# Designing a minibinder against the sulfate transport protein CysZ

The binder covers a stretch of β-sheet and an adjoining loop on the sulfate transport protein CysZ from Pasteurellaceae. On this surface, hydrophobic side chains lie among acidic and basic ones.

The target sequence, possibly a single domain: MKRTTLTHPNPVLRGNNEMVLNYLSQVQKCIRKLEEMGLYVINVHFEHIKPKVRVQPNHNTKELEKTARAMRYILGNDGQRFDEWQMMVEGIKVVWRSYVQ

The starting 93-residue minibinder: GYVVKLRIDVILRKNGEEERKTFYGKLAYSLKGTPRFIFAEEEPDLDPDDYVEFEEEDKEEIEKIIESMKNFIIDYFKEEGYEAEVEIYKLKQ

Structure prediction before any mutation:
Amino acid sequence: MKRTTLTHPNPVLRGNNEMVLNYLSQVQKCIRKLEEMGLYVINVHFEHIKPKVRVQPNHNTKELEKTARAMRYILGNDGQRFDEWQMMVEGIKVVWRSYVQ
Amino acid sequence: GYVVKLRIDVILRKNGEEERKTFYGKLAYSLKGTPRFIFAEEEPDLDPDDYVEFEEEDKEEIEKIIESMKNFIIDYFKEEGYEAEVEIYKLKQ
Repeated sequence: MKRTTLTHPNPVLRGNNEMVLNYLSQVQKCIRKLEEMGLYVINVHFEHIKPKVRVQPNHNTKELEKTARAMRYILGNDGQRFDEWQMMVEGIKVVWRSYVQ
Repeated sequence: GYVVKLRIDVILRKNGEEERKTFYGKLAYSLKGTPRFIFAEEEPDLDPDDYVEFEEEDKEEIEKIIESMKNFIIDYFKEEGYEAEVEIYKLKQ
């Protein structure tokens, strides 16, 4: 007779598998918030298991830059000078490229 | 192919004050085949869909790109009101 039962016992997730599933859950929350903010995802990139969400630059990203709600964190040049900006949304790093004219 | 990883040591001067900073950079080609470099206070990553790696034949071109990068960094800090001295070192993979 059972005392306590898991109807469908799941295997214990080890290390990186558990961490990746947690990150995917956070990315989902992040994307929902980005939609509310008028920011649109271009890609989600994982450096190892850690996600980074890239959004399309638009007037909302420019407003975030102007009001210091995002931080410039990478400088670059690919024939044209650009900055990359970051902010944290639902614990996920959100980034975009802004070309300097 | 490979990406070039860099350490960038900068001495910043403004109003008689001196500050030393270390940045990290990466070099590759853009998808158009032009030089692309980035730098940041922590080791940056190139967007994986957005660059082409160097080949062994590009060694001399890489040195030209590094010199251009020094000038870019100097000009960047000049716009912020600093005089900058820049040294760039290649890091091993």

The binder's third strand pairs with the target backbone at Leu75 and Asn77, flanked by a binder loop and the first helix. All structures and binding outcomes here come from a model, and none has been measured. Each design makes replacements in the baseline, the best binder so far.

## 1. D45H, D47E, Y76R

In the binder's loop, Asp45 lies near target Glu47 and Asp47 pairs with target Arg54; helix residue Tyr76 touches target Leu75 and Arg81. What follows from replacing all three?

Result: The set is predicted to be tolerated, and the baseline stays. The binder's new Glu47 pairs with target Lys52 and Arg54. Its Arg76 reaches target Asp83 but approaches Arg72 and Arg81, so attraction and repulsion may cancel.

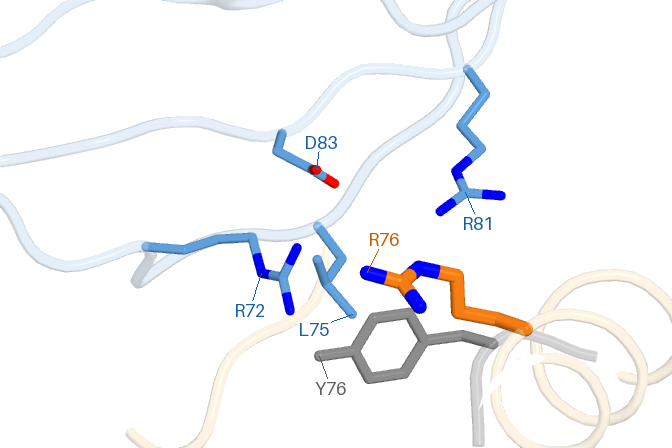
Y76R, with the old side chain gray, the new one orange, and target Arg72, Leu75, Arg81 and Asp83 blue. Each close-up shows one of several predicted models, with close polar atoms joined by dashes; the text goes by what most predictions agree on, which may be fewer bonds.

## 2. S30Y, A40F, D50E

Binder Ser30 grazes target Asp78, Ala40 rests on target Ile74, and Asp50 pairs with target Arg97. How do larger side chains fare?

Result: The design ranks far worse. No reliable binding arrangement emerges, so crowding is only a guess.

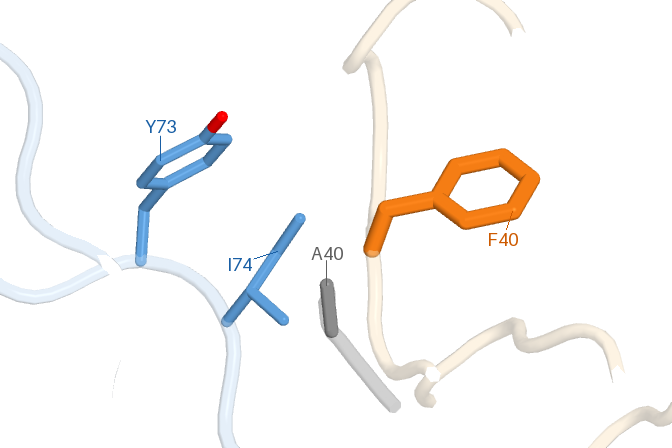
A40F overlaid on the earlier pose, beside target Tyr73 and Ile74.

## 3. I38L, D50Y, Y76Q

Binder strand residue Ile38 lies against target Ile74 and Phe82. What if it changes along with Asp50 and Tyr76, the partners of target Arg97 and of Leu75 and Arg81?

Result: These replacements are expected to hurt. The binder cannot be placed with confidence, leaving the cause open.

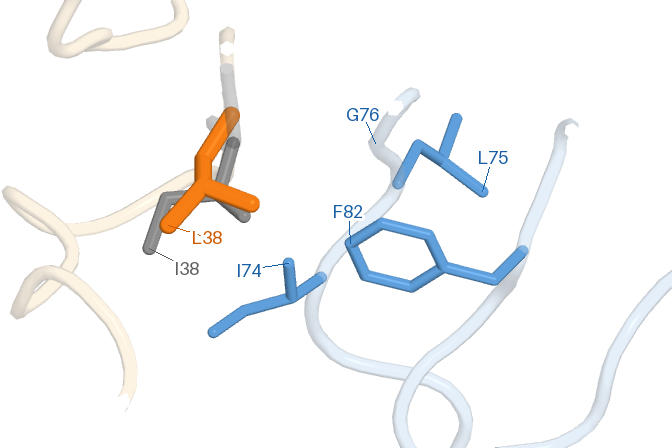
I38L near target Ile74 and Phe82.

## 4. R36L

On the binder's third strand, Arg36 forms a salt bridge with target Asp78 but sits near target Arg97. What does leucine do here?

Result: The modelled interface improves greatly, and this becomes the baseline. Leu36 touches target Asp78 and Phe82, while binder Asp49 gains hydrogen bonds to target Asn43 and His45. Nonpolar packing and relief from repulsion probably outweigh the lost salt bridge.

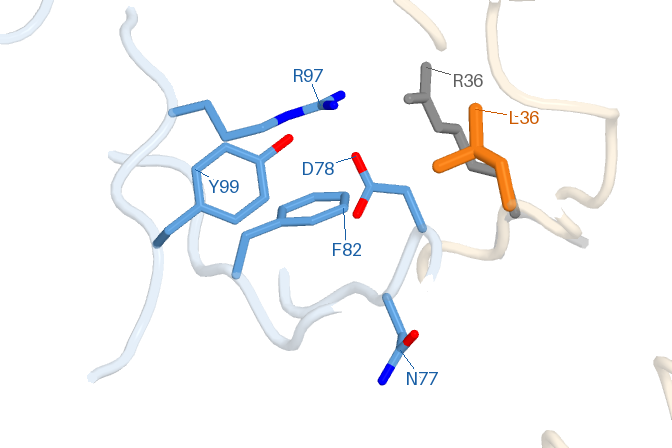
R36L among target Asp78, Phe82 and Arg97.

## 5. L36V, F37V, A40G

Binder Leu36 contacts target Asp78 and Phe82, Phe37 meets target Asn77, and Ala40 meets target Ile74. What happens when all three shrink?

Result: The change is predicted to be very damaging. Backbone pairing with target Asn77 survives, but these side chains no longer pack against Phe82, Asn77 or Ile74, suggesting that pairing alone is insufficient.

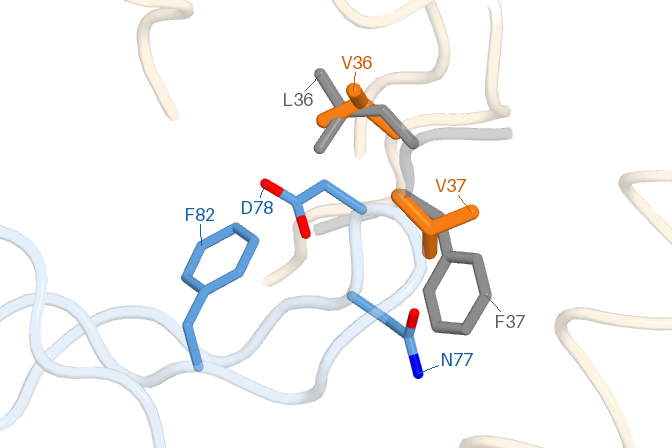
F37V and L36V beside target Asn77, Asp78 and Phe82.

## 6. I38F, D47N, E79D

Binder Ile38 touches target Ile74 and Phe82, Asp47 engages target Asn43 and Arg54, and Glu79 pairs with target Arg81. How do related side chains compare?

Result: They are far inferior by the score. Binder positions 38 and 79 keep their partners, but neutral Asn47 loses the salt bridge and Asp49 its hydrogen bonds. The loop may be responsible.

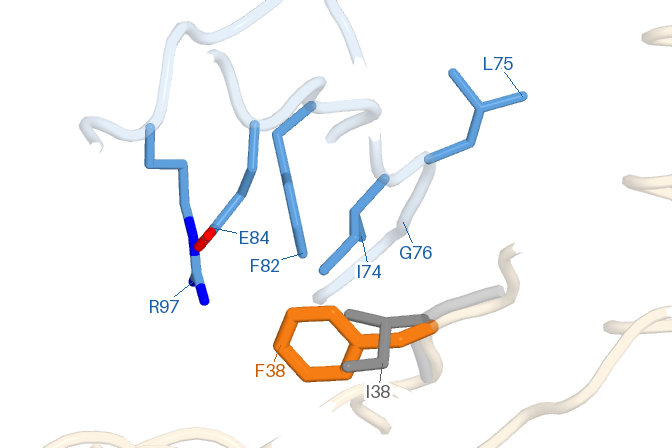
I38F near target Ile74, Phe82 and Glu84.

## 7. L36A, D47Q, P48Y

Binder Leu36, Asp47 and Pro48 rest against target Phe82, Arg54 and His45, respectively. What comes of altering strand and loop together?

Result: This design ranks far worse. Without a dependable model of the complex, no single replacement can be blamed.

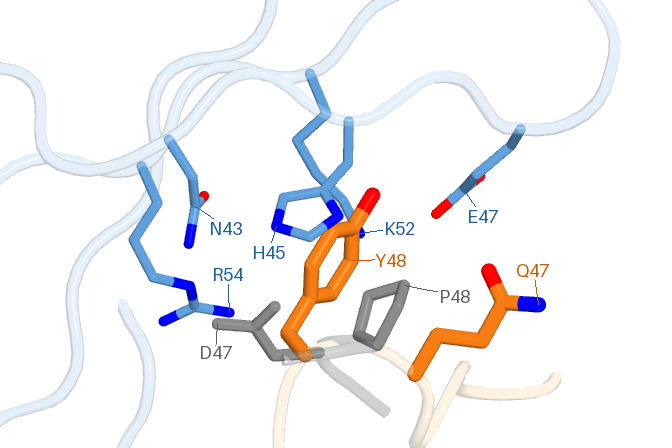
D47Q and P48Y near target Asn43, His45 and Arg54.

## 8. P35I, I38R, F39I

Along the binder strand, Pro35 skims target Asn77 to Gly79, Ile38 contacts target Ile74 and Phe82, and Phe39 pairs with target Leu75. How does the rewritten strand fare?

Result: It is expected to hurt badly. Its placement is too uncertain for contacts to explain why.

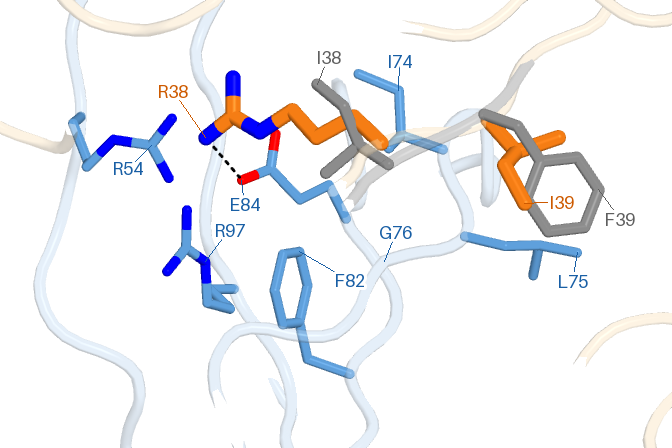
I38R and F39I near target Ile74, Leu75 and Phe82.

## 9. S30Y, D50Q, Y76D

Binder Ser30 brushes target Asp78, Asp50 pairs with target Arg97, and Tyr76 covers target Leu75 and Arg81. What if position 30 grows while a negative charge moves from loop to helix?

Result: The combination is predicted to be severely damaging, with no trustworthy structure. Every design replacing binder Asp50 has ranked worse, though none isolates it.

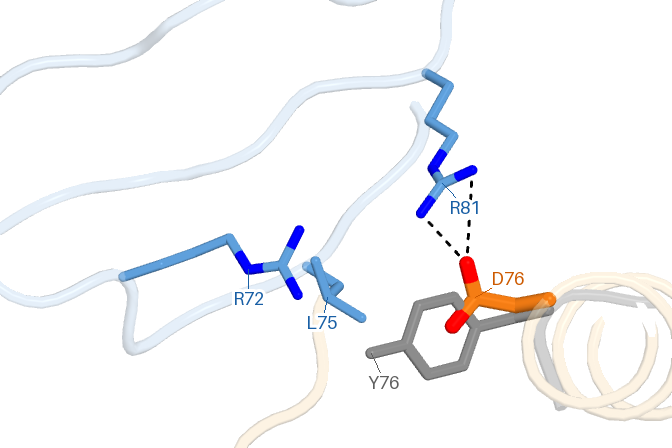
Y76D near target Arg72, Leu75 and Arg81.

## 10. S30N, F37Y, V52I

Binder Ser30 just reaches target Asp78, Phe37 lies on target Asn77, and loop residue Val52 has no stable partner. Do these replacements matter?

Result: The ranking is essentially unchanged, so the baseline stays. Binder Tyr37 keeps the Asn77 contacts, probably because the ring is preserved.

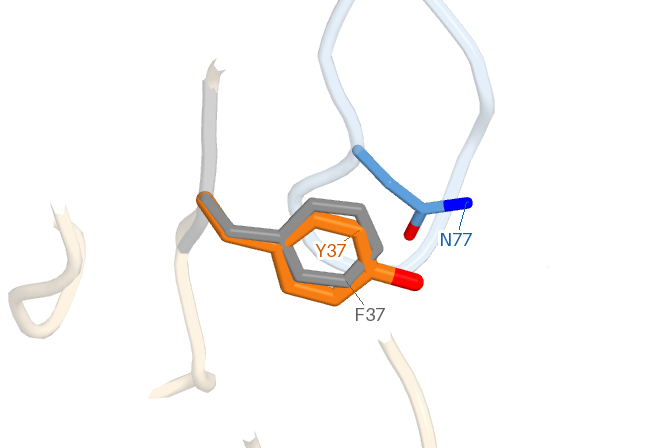
F37Y beside target Asn77.

## 11. F39M, D45A, D47F

Binder Phe39 contacts target Leu75, Asp45 neighbours target Glu47, and Asp47 engages target Asn43 and Arg54. What do three nonpolar replacements bring?

Result: The modelled interface deteriorates. Binder Met39 still holds target Leu75, but Phe47 finds no lasting partner. The lost salt bridge plausibly outweighs any repulsion relieved by Ala45.

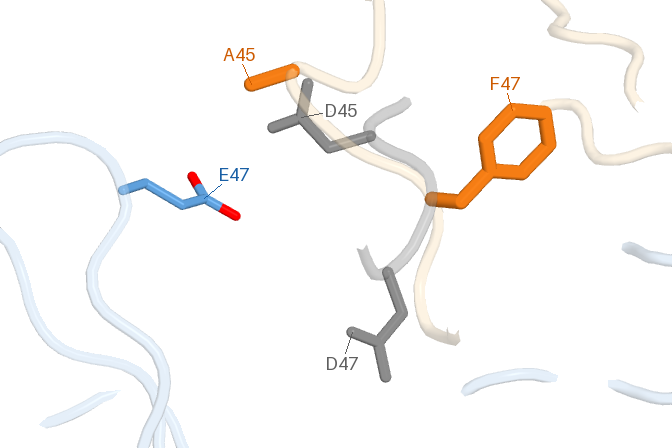
D47F and D45A with target Glu47, the old binder overlaid on the new pose.

## 12. L36Y, D47Y, D49H

Binder Leu36 touches target Asp78 and Phe82, Asp47 pairs with target Arg54, and Asp49 bonds to target Asn43 and His45. How do rings fare here?

Result: They rank far worse. Both tyrosines make packing contacts and hydrogen bonds, but the Arg54 salt bridge disappears and binder His49 disengages. New contacts apparently do not make up for the loop's carboxylates.

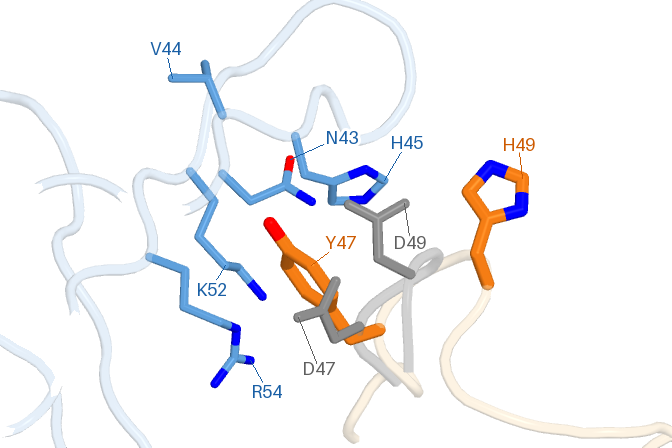
D47Y and D49H near target Asn43, His45 and Arg54.

## 13. F37W, I38K, F72D

Binder Phe37 meets target Asn77, Ile38 meets target Ile74 and Phe82, and helix residue Phe72 meets target Arg81. What do a larger ring and two charges do?

Result: The trio is predicted to be advantageous and becomes the baseline. Trp37 spreads across target Leu75, Gly76, Asn77 and Arg81. Lys38 keeps the packing, as its long hydrocarbon stem allows, and adds a salt bridge to target Glu84. Asp72 hydrogen-bonds to target Asn77. Any of these may contribute.

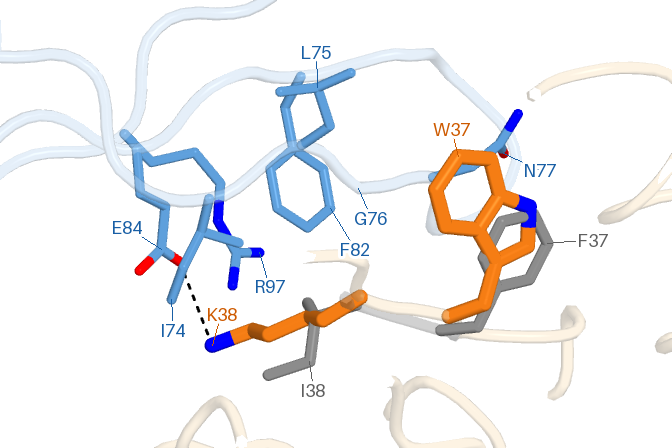
I38K and F37W among target Ile74, Asn77, Phe82 and Glu84.

## 14. D72R

Binder Asp72 hydrogen-bonds to target Asn77. What follows from reversing its charge?

Result: The modelled interface deteriorates sharply. The arginine loses that bond and lies against target Arg81, while binder Trp37 loses some packing. Repulsion between the arginines is a likely cause.

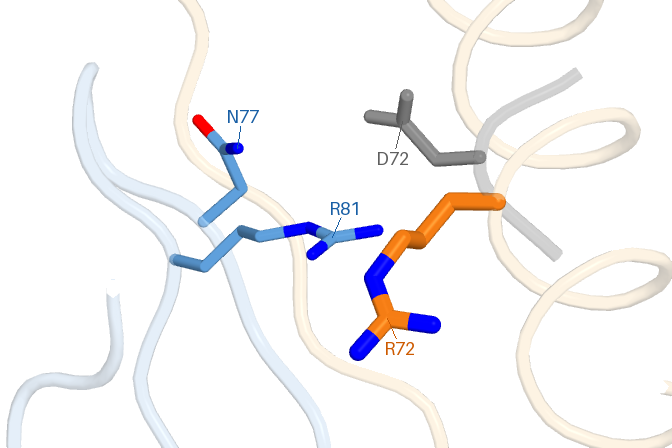
D72R near target Asn77 and Arg81.

## 15. W37L

Binder Trp37 covers target Leu75 to Asn77, plus Arg81. How does leucine compare?

Result: Leucine is inferior by the score. Only the backbone bond to target Asn77 remains at this position, suggesting that a broad ring supplies packing that smaller aliphatic groups cannot.

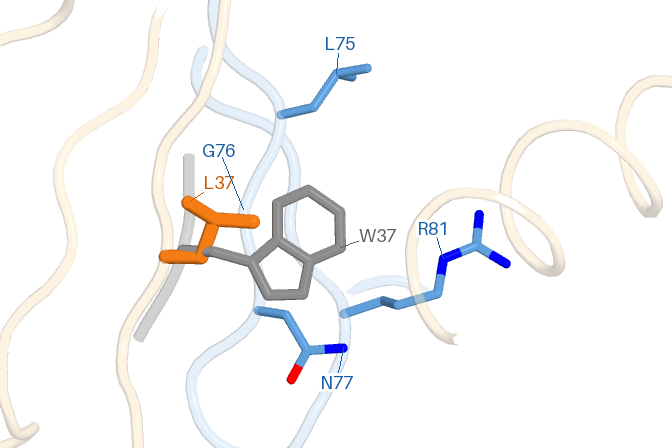
W37L beside target Leu75, Gly76, Asn77 and Arg81.

## 16. L36V, F39I, P48V

Binder Leu36, Phe39 and Pro48 lean on target Phe82, Leu75 and His45, respectively. What is the effect of β-branched replacements?

Result: They are expected to hurt greatly. Ile39 retains its contacts, but Val36 falls short of target Phe82 and Val48 leaves target His45. Packing on target Ile74 also thins, so several losses probably add up.

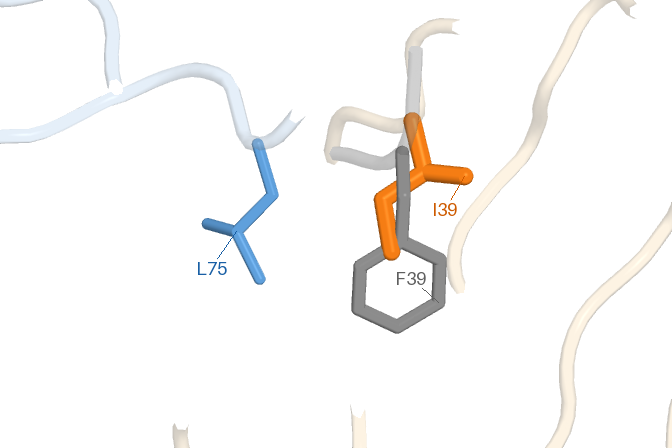
F39I beside target Leu75.

## 17. D45N, D72E, Y76R

Binder Asp45 pairs with target Lys52 but neighbours target Glu47. Asp72 bonds to target Asn77, and Tyr76 touches target Leu75. How does this combination fare?

Result: It ranks better and becomes the baseline. Asn45 hydrogen-bonds to target Glu47, Glu72 keeps the Asn77 bond, and Arg76 pairs with target Asp83. Trading repulsion for a hydrogen bond may help. Y76R also appears in design 1, which ranks level, so its own share is uncertain.

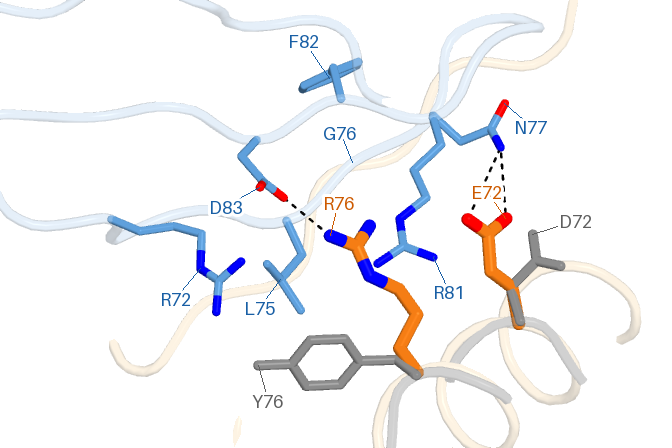
Y76R and D72E near target Leu75, Asn77, Arg81 and Asp83.

## 18. E80T

On the binder helix, Glu80 forms a salt bridge with target Arg72. What does threonine change?

Result: The replacement is predicted to be tolerated, and the baseline stays. Thr80 has no persistent contact, implying that this bridge contributes little.

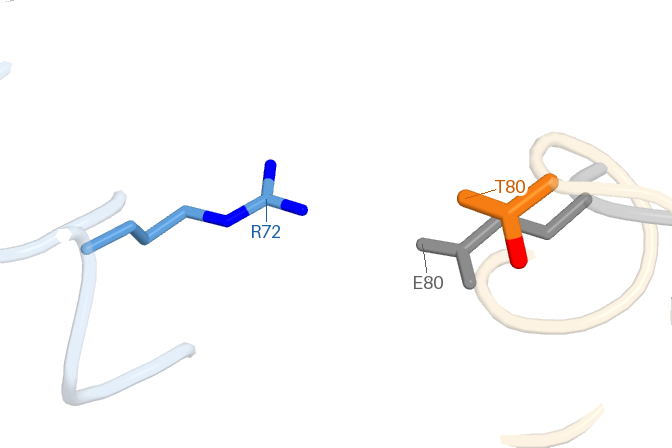
E80T near target Arg72.

## 19. T34M, L36I, E79L

Binder Thr34 bonds to the backbone of target Asp78, Leu36 touches target Asp78 and Phe82, and Glu79 pairs with target Arg81. What results from these hydrophobic replacements?

Result: The design ranks far worse. Met34 loses the hydrogen bond and Ile36 misses target Phe82. Other binder acids take over pairing with Arg81, so the strand losses may matter more.

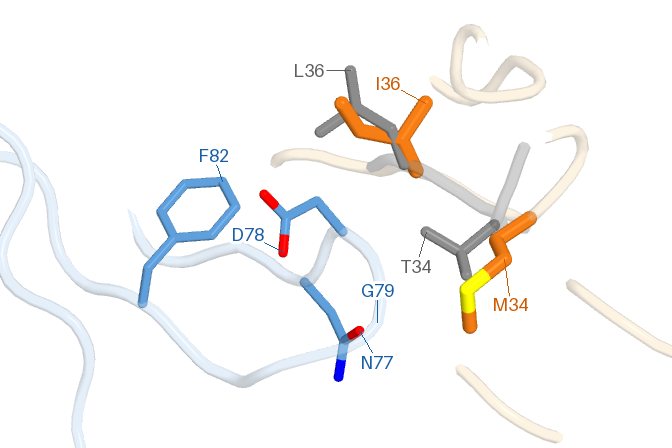
L36I and T34M near target Asp78, Gly79 and Phe82.

## What the target wants

Design 17 is the best overall and ranks far better than the start. It carries R36L, F37W, I38K, D45N, F72E and Y76R, and its interface is predicted with confidence.

Its sequence: GYVVKLRIDVILRKNGEEERKTFYGKLAYSLKGTPLWKFAEEEPNLDPDDYVEFEEEDKEEIEKIIESMKNEIIDRFKEEGYEAEVEIYKLKQ

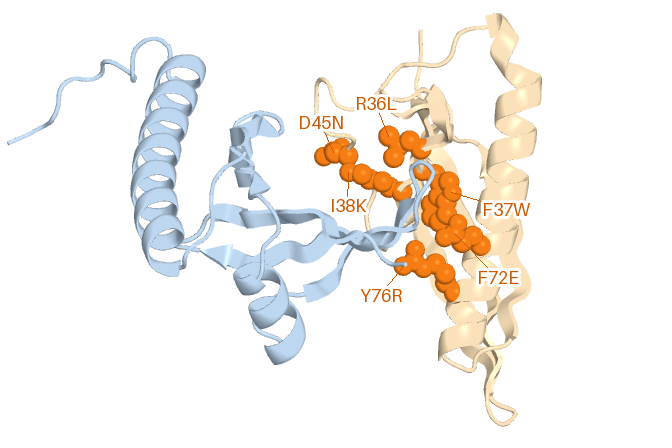
The final complex, with the target pale blue, the binder pale orange, and side chains that differ from the start as orange spheres.

The predictions favor a binder strand paired with target Leu75 and Asn77 and reinforced by side-chain packing. The clearest preferences are leucine at binder position 36, reaching target Phe82, and an aromatic ring at 37. Lysine at 38 combines packing with a salt bridge to target Glu84, although it is never tested alone.

In the binder loop, grouped replacements point to an acid at 47 facing target Lys52 and Arg54 and, more tentatively, to a neutral polar residue at 45 and retention of Pro48, Asp49 and Asp50. On the helix, the favored designs have an acid at 72 bonding to target Asn77 and accommodate arginine at 76 near target Asp83, while position 80 can do without its charge.

The predictions argue against arginine at binder position 72, small or β-branched residues at 36, smaller aliphatic residues at 37, and removing the negative charge at 47.